# Substitutions in an antibody against a bacterial mRNA interferase

Target, a bacterial mRNA interferase: MVKEFEVYLVNLDPTVGLEIKKTRPCVVLSSAEMNSVLGTVIIAPMTTTLRGYPSRLEIRFQSKFCEICLDQIRAVDESRLSKNSLGRLKQEDIDEVKDTMVEMFKL

Starting antibody Fv, numbered sequentially along each chain: VH: QVQLVQSGAEVKKPGSSVKVSCKASGGILSNRRISWVRQAPGQGLEYLGYINLFNGHPNYNEKFKGRVTITADKSTSTAYMELSSLRSEDTAVYYCARPVLDEEDPSNYAFVWGQGTMVTVSS VL: DVVMTQSPLSLPVTLGQPASISCRSSQSLLDSDGNTYLNWFQQRPGQSPRRLIYKVSERVSGVPDRFSGSGSGTDFTLKISRVEAEDVGVYYCMQFEPKRWTFGQGTKLEIK

A model of the two together, with the target as the first chain:
Amino acid sequence: MVKEFEVYLVNLDPTVGLEIKKTRPCVVLSSAEMNSVLGTVIIAPMTTTLRGYPSRLEIRFQSKFCEICLDQIRAVDESRLSKNSLGRLKQEDIDEVKDTMVEMFKL
Amino acid sequence: QVQLVQSGAEVKKPGSSVKVSCKASGGILSNRRISWVRQAPGQGLEYLGYINLFNGHPNYNEKFKGRVTITADKSTSTAYMELSSLRSEDTAVYYCARPVLDEEDPSNYAFVWGQGTMVTVSS
Amino acid sequence: DVVMTQSPLSLPVTLGQPASISCRSSQSLLDSDGNTYLNWFQQRPGQSPRRLIYKVSERVSGVPDRFSGSGSGTDFTLKISRVEAEDVGVYYCMQFEPKRWTFGQGTKLEIK
């Protein structure tokens, strides 16, 4: 079962233009309940290229500095995800992701 | 070009609270965190926590959790640090600081410091 | 949490002589990207901290070449090849993390 705020390797290709591409770590944003029913998951890519955009959160995950790219949220078929999770975000990072999404979407 | 300007020095009685401001200006400021650091006289630097100016999300050093409150006003690009139940040990210079992308090495951070705010806690 | 330990805490040095300050972390600071985000700061009396060195050994523009940094893993060193009067102050190693900054205790450098 794919759970929210777990990180998977995700094959993002094919892509167009400025879409973040390749196979890379992505954090799952959609709930486990949605994921189990829909066969798709909503993810945000993670990158070690630090841009500092307001919609990108700087974290440390498994000893790497990276940004969670909330400006590049997308739905993907669950078959794009690696079999095993790389781990879960720390709760303090989850809380900031949630607050960023609230502000990003003006909720 | 990026600048951090802090509010002026304060003298407080034990048991009261203090609120220090830090206004960010200049340059292209992506949504960067404003951090707070203090330094008691003759002592080292001590990290208090940060505020994310975009979303208002605070993060605290566990040592100060419960006594420190860090907030922001996004419309004025101003961070605030409030310390409650003041003791004489809280006498210190309080700095705000901002990591920014390093112009010499974009894969690293440079740091911009405010001028510091002296808070004196005495009877 | 990472603990940063400096030695010595007080460093009297004769003008023109070398100085060496050690910083040790409780955990390796090597990032998976191959970088180590270890900084050295100088704080002159009455001033805000000034960054001297980033990424262990990279001098900030305008910092004299008598300052050098070295080390890896858990052990780091700041060296001043010939101490000048303007070098008086407190020196800090500092690990930058997105959520938390960790400072060493500081090393007070004095001329004598």

All structures and binding changes described here are computed rather than measured.

## Heavy F54N, heavy H57R and light Y37K

Heavy Phe54 rests against target Pro54, Thr100 and Glu103, heavy His57 hydrogen-bonds to target Asp99, and light Tyr37 touches target Phe65. What happens when all three rings give way to polar or charged side chains?

Prediction: Computed binding goes down sharply. No reliable pose emerges, so the new contacts are unknown. Lost ring packing is a plausible cause, but no single substitution can be blamed.

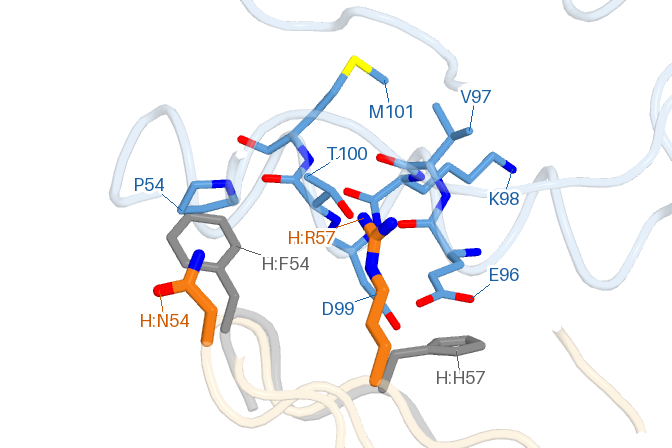
Heavy H57R and F54N on the parent's pose near target Pro54, Asp99 and Thr100, with old side chains gray, new ones orange and target residues blue. Dashes in these pictures mark polar contacts in a single prediction; the text follows the consensus of the predictions, so the two can differ.

## Heavy S30M, heavy N52D and light S32R

Heavy Ser30 grazes target Gly52 and Tyr53, heavy Asn52 hydrogen-bonds to target Glu96, and light Ser32 touches target Lys64. How do two longer side chains and an acid fare?

Prediction: The variant has lower predicted affinity. Neither long side chain finds a steady partner, and heavy Asp52 sits close to target Glu96, probably turning a hydrogen bond into repulsion.

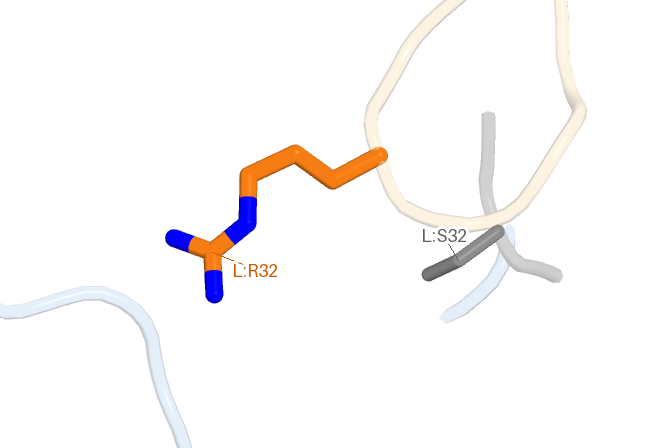
Light S32R, with the parent laid onto the variant's pose and no target residue near enough to draw.

## Heavy N55K, light D31W and light S32D

Heavy Asn55 lies against target Asp99 and hydrogen-bonds to Thr100. Light Asp31 forms a salt bridge with target Arg60, while light Ser32 meets target Lys64. What does rearranging the charges do?

Prediction: Computed binding goes far down, and the antibody docks differently. Heavy Lys55 pairs with target Asp93 and Glu96, light Trp31 meets target Thr49 and Arg51, and light Asp32 bonds to target Thr48 and Thr49. These contacts apparently cannot replace the original arrangement.

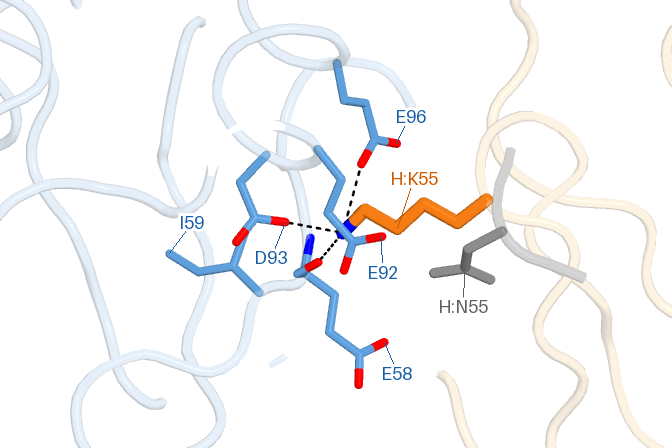
Heavy N55K near target Glu58, Asp93 and Glu96, with the parent laid onto the variant's pose.

## Heavy S30N and heavy N31S

Heavy Ser30 only brushes target Gly52 and Tyr53, and heavy Asn31 leans on target Pro54. Does swapping these neighbors matter?

Prediction: Computed binding goes up, and both substitutions enter the parent sequence. Heavy Asn30 has no steady contact, and heavy Ser31 skims target Gly52. Elsewhere, light Ser32 gains packing and a hydrogen bond to the backbone of target Ser63. The local contacts do not explain the gain.

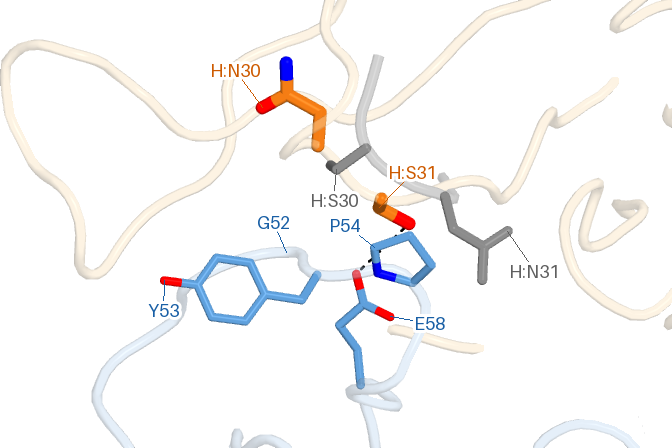
Heavy S30N and N31S beside target Gly52, Tyr53, Pro54 and Glu58.

## Heavy R33Y, heavy H57Q and heavy Y109S

Heavy Arg33 bridges target Glu58 and Glu96, and heavy His57 lies along target Asp95, Glu96 and Asp99. Heavy Tyr109 covers target Leu50 and Phe65 and hydrogen-bonds to Glu58. What follows from replacing all three?

Prediction: Predicted affinity is much lower, with no dependable pose to inspect. Removing a positive charge and two contacting rings may strip away too much support at once.

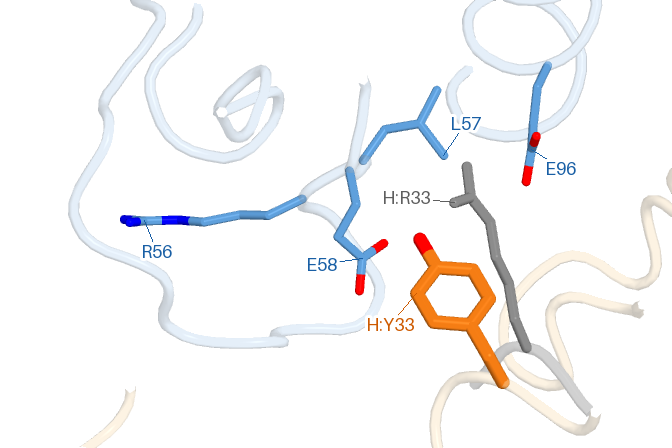
Heavy R33Y on the parent's pose, near target Glu58 and Glu96.

## Heavy R33Y and heavy P58T

Besides its salt bridges, heavy Arg33 hydrogen-bonds to the backbone of target Glu58. Heavy Pro58 has no steady target contact. Can tyrosine and threonine stand in?

Prediction: Computed binding goes down steeply. Heavy Tyr33 touches both target glutamates and hydrogen-bonds to Glu96, but cannot form salt bridges. Heavy Tyr50 also shifts its hydrogen bond from target Glu96 to Glu92. The missing charge is the likeliest cause, although losing proline could alter the loop.

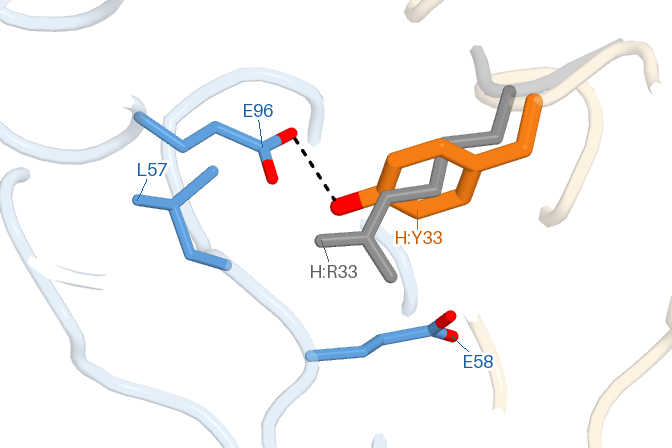
Heavy R33Y with target Leu57, Glu58 and Glu96.

## Heavy F54L and light P98H

Heavy Phe54 nestles among target Pro54, Thr100, Glu103 and Met104, while light Pro98 fits against target Glu58, Ile59 and Phe65. How do these sites take to different shapes?

Prediction: The pair gives far lower predicted affinity, and the pose is uncertain. Leucine lacks phenylalanine's flat face and histidine is bulkier than proline, so either could spoil a close fit.

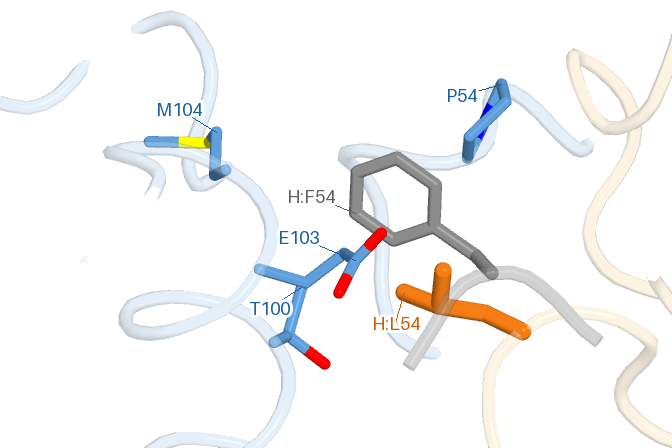
Heavy F54L among target Pro54, Thr100, Glu103 and Met104.

## Heavy I28T, heavy Y109Q and light K99R

Heavy Ile28 has no steady partner, heavy Tyr109 contacts target Leu50, Glu58 and Phe65, and light Lys99 pairs with target Asp93 and Glu96. What comes of two smaller polar residues and an arginine?

Prediction: Computed binding is essentially unchanged, so the parent sequence stays. Heavy Gln109 loses the tyrosine's contacts, but light Arg99 adds a salt bridge to target Glu92, and heavy Asp102 gains one to target Arg51. Gains and losses may cancel.

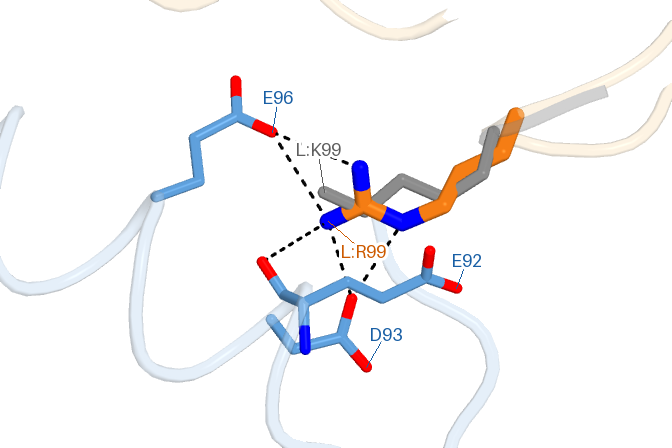
Light K99R facing target Glu92, Asp93 and Glu96.

## Heavy Y109Q, light F96D and light K99R

This variant repeats the substitutions at heavy Tyr109 and light Lys99 and also replaces light Phe96, which rests on target Phe65. What does an acid do there?

Prediction: Predicted affinity is much lower. Light Asp96 only grazes target Arg60, and light Arg99 pairs with target Asp93 and Glu96 but not Glu92. The previous variant points to lost aromatic packing at light 96 as the probable cause, though the two also differ at heavy 28.

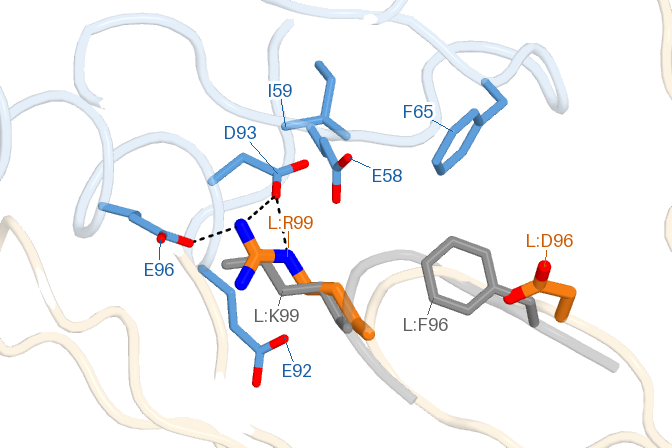
Light K99R and F96D with target Phe65, Glu92, Asp93 and Glu96.

## Heavy N55T, light P98I and light R100Y

Heavy Asn55 hydrogen-bonds to target Thr100, light Pro98 sits against target Glu58, Ile59 and Phe65, and light Arg100 pairs with target Glu92. How do more hydrophobic replacements fare?

Prediction: Computed binding goes down by a wide margin. Heavy Thr55 keeps its packing without the hydrogen bond, light Ile98 misses target Ile59, and light Tyr100 has no steady contact. The lost salt bridge and an altered light-chain loop plausibly both contribute.

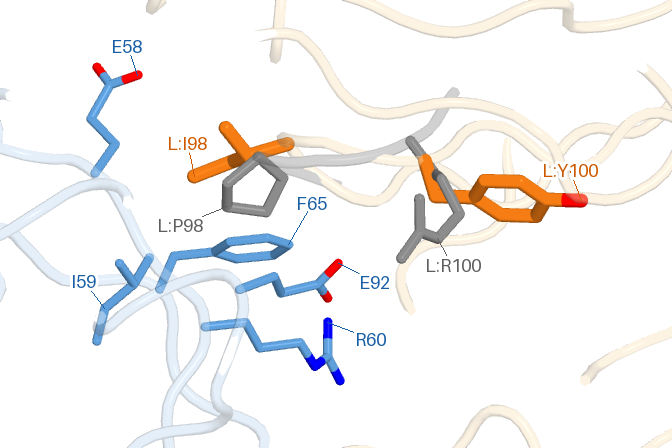
Light P98I and R100Y near target Glu58, Ile59, Phe65 and Glu92.

## Light Y37V and light E97Y

Light Tyr37 touches target Phe65, and light Glu97 forms a salt bridge with target Arg60. What if the first shrinks and the second becomes aromatic?

Prediction: The result is far lower predicted affinity. Light Val37 hardly reaches target Phe65. Light Tyr97 hydrogen-bonds to target Arg60, but that arginine loses its salt bridges to both light 97 and light Asp31. Leaving its charge unpaired is probably costly.

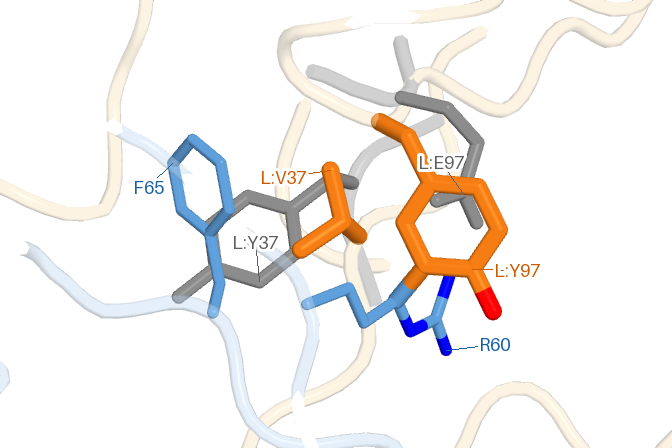
Light E97Y and Y37V beside target Arg60 and Phe65.

## Heavy N55S, light S32T and light Y37D

Heavy Asn55 contacts target Asp99 and Thr100, light Ser32 bonds to the backbone of target Ser63, and light Tyr37 meets target Phe65. What do two modest polar changes and a new acid bring?

Prediction: Predicted affinity is higher, and all three join the parent sequence. Light Asp37 takes over from light Asp31 in pairing with target Arg60. Heavy Ser55 keeps its packing but loses a hydrogen bond, and light Thr32 makes only glancing contact. A better-placed acid may explain the gain, though it is not tested alone.

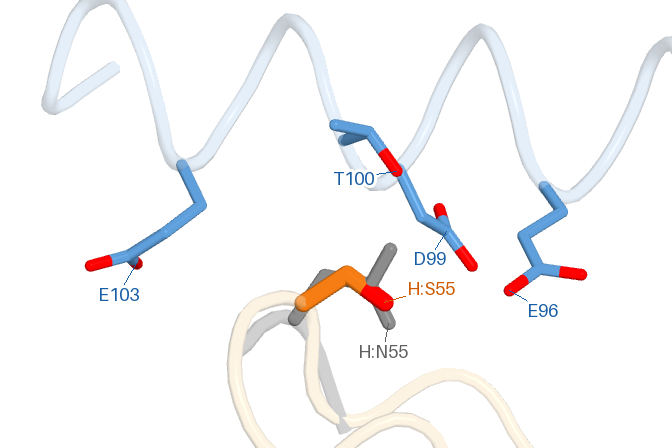
Heavy N55S near target Glu96, Asp99, Thr100 and Glu103.

## Heavy F54I and light E97D

Heavy Phe54 spans target Pro54, Thr100, Glu103 and Met104, and light Glu97 both lies against and pairs with target Arg60. Do smaller residues of similar character serve?

Prediction: Computed binding goes down. Light Asp97 keeps the salt bridge without the packing, while heavy Ile54 merely brushes target Pro54 and Glu103. Poorer filling of that site seems the likeliest reason.

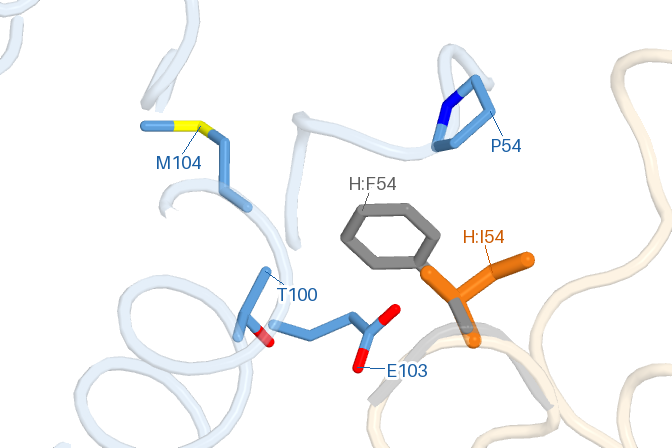
Heavy F54I among target Pro54, Thr100, Glu103 and Met104.

## Heavy R32Q and light T32S

In this parent, heavy Arg32 leans on target Pro54 without a salt bridge, and light Thr32 skims target Gln62, Ser63 and Lys64. What happens with a neutral glutamine and a return to serine?

Prediction: Computed binding goes up, and the parent sequence takes both substitutions. Heavy Gln32 still touches target Pro54, light Ser32 stays peripheral, and heavy Ser31 gains a hydrogen bond to target Glu58. The shorter glutamine may let its loop settle more favorably.

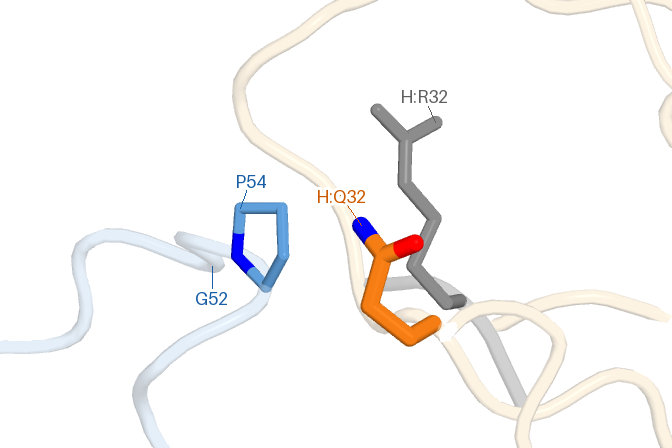
Heavy R32Q beside target Gly52 and Pro54.

## Heavy Q32Y, heavy Y109H and light D37L

Heavy Gln32 touches target Pro54, heavy Tyr109 contacts target Leu50, Glu58 and Phe65, and light Asp37 pairs with target Arg60. How do tyrosine, histidine and leucine compare?

Prediction: Predicted affinity is lower. Heavy Tyr32 adds contact with target Tyr53, and light Leu37 meets target Phe65 but gives up the salt bridge. Heavy His109 has no steady partner. Since an earlier variant tolerates losing heavy Tyr109, the missing acid may matter more.

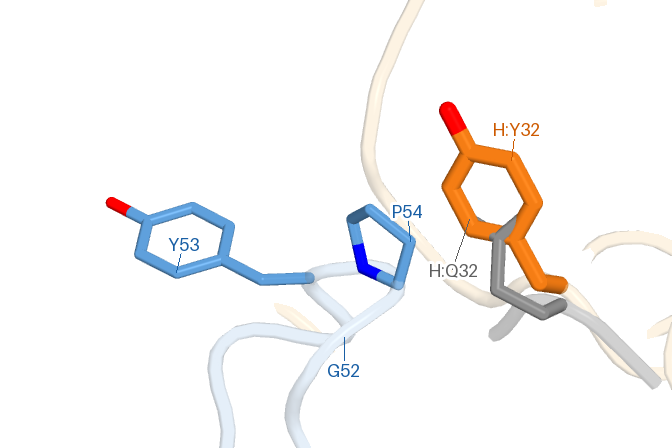
Heavy Q32Y next to target Gly52, Tyr53 and Pro54.

## The resulting design

The best design is the variant made with heavy R32Q and light T32S. Its predicted affinity is far higher than that of the start, from which it differs by heavy S30N, N31S, R32Q and N55S and light Y37D.

Final sequence: VH: QVQLVQSGAEVKKPGSSVKVSCKASGGILNSQRISWVRQAPGQGLEYLGYINLFSGHPNYNEKFKGRVTITADKSTSTAYMELSSLRSEDTAVYYCARPVLDEEDPSNYAFVWGQGTMVTVSS VL: DVVMTQSPLSLPVTLGQPASISCRSSQSLLDSDGNTDLNWFQQRPGQSPRRLIYKVSERVSGVPDRFSGSGSGTDFTLKISRVEAEDVGVYYCMQFEPKRWTFGQGTKLEIK

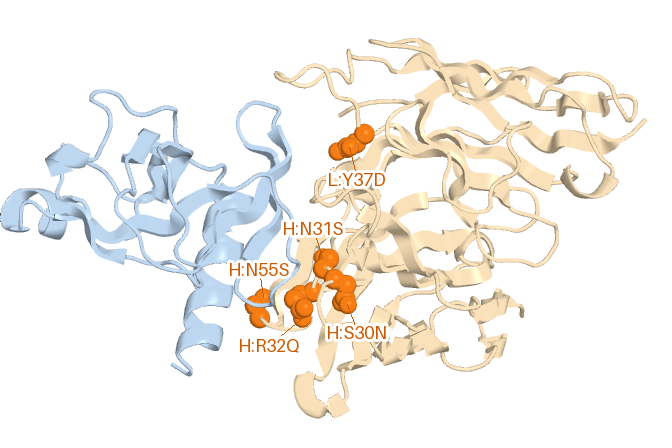
The whole final complex, with the target pale blue, the antibody pale orange and side chains that differ from the start as orange spheres.

## What this target wants from a binder

The predictions favor positive charges and hydrogen-bond donors facing the target's acidic helix. Heavy Arg33, light Arg100 and lysine or arginine at light 99 meet target Glu92, Asp93 and Glu96, supported by heavy Tyr50, Asn52 and His57. Target Arg60 calls for the opposite charge, supplied by light Asp37 and Glu97.

For packing, they favor phenylalanine at heavy 54, between target Pro54 and the helix, and light Phe96 and Pro98 against target Phe65. Heavy Tyr109 appears replaceable when other contacts compensate. Modest, neutral polar residues suit heavy 30, 31, 32 and 55.

The predictions argue against placing an acid beside target Glu96, removing the charge at heavy 33, leaving target Arg60 unpaired or shrinking either phenylalanine. Because every variant combines substitutions, these preferences remain inferences about individual positions.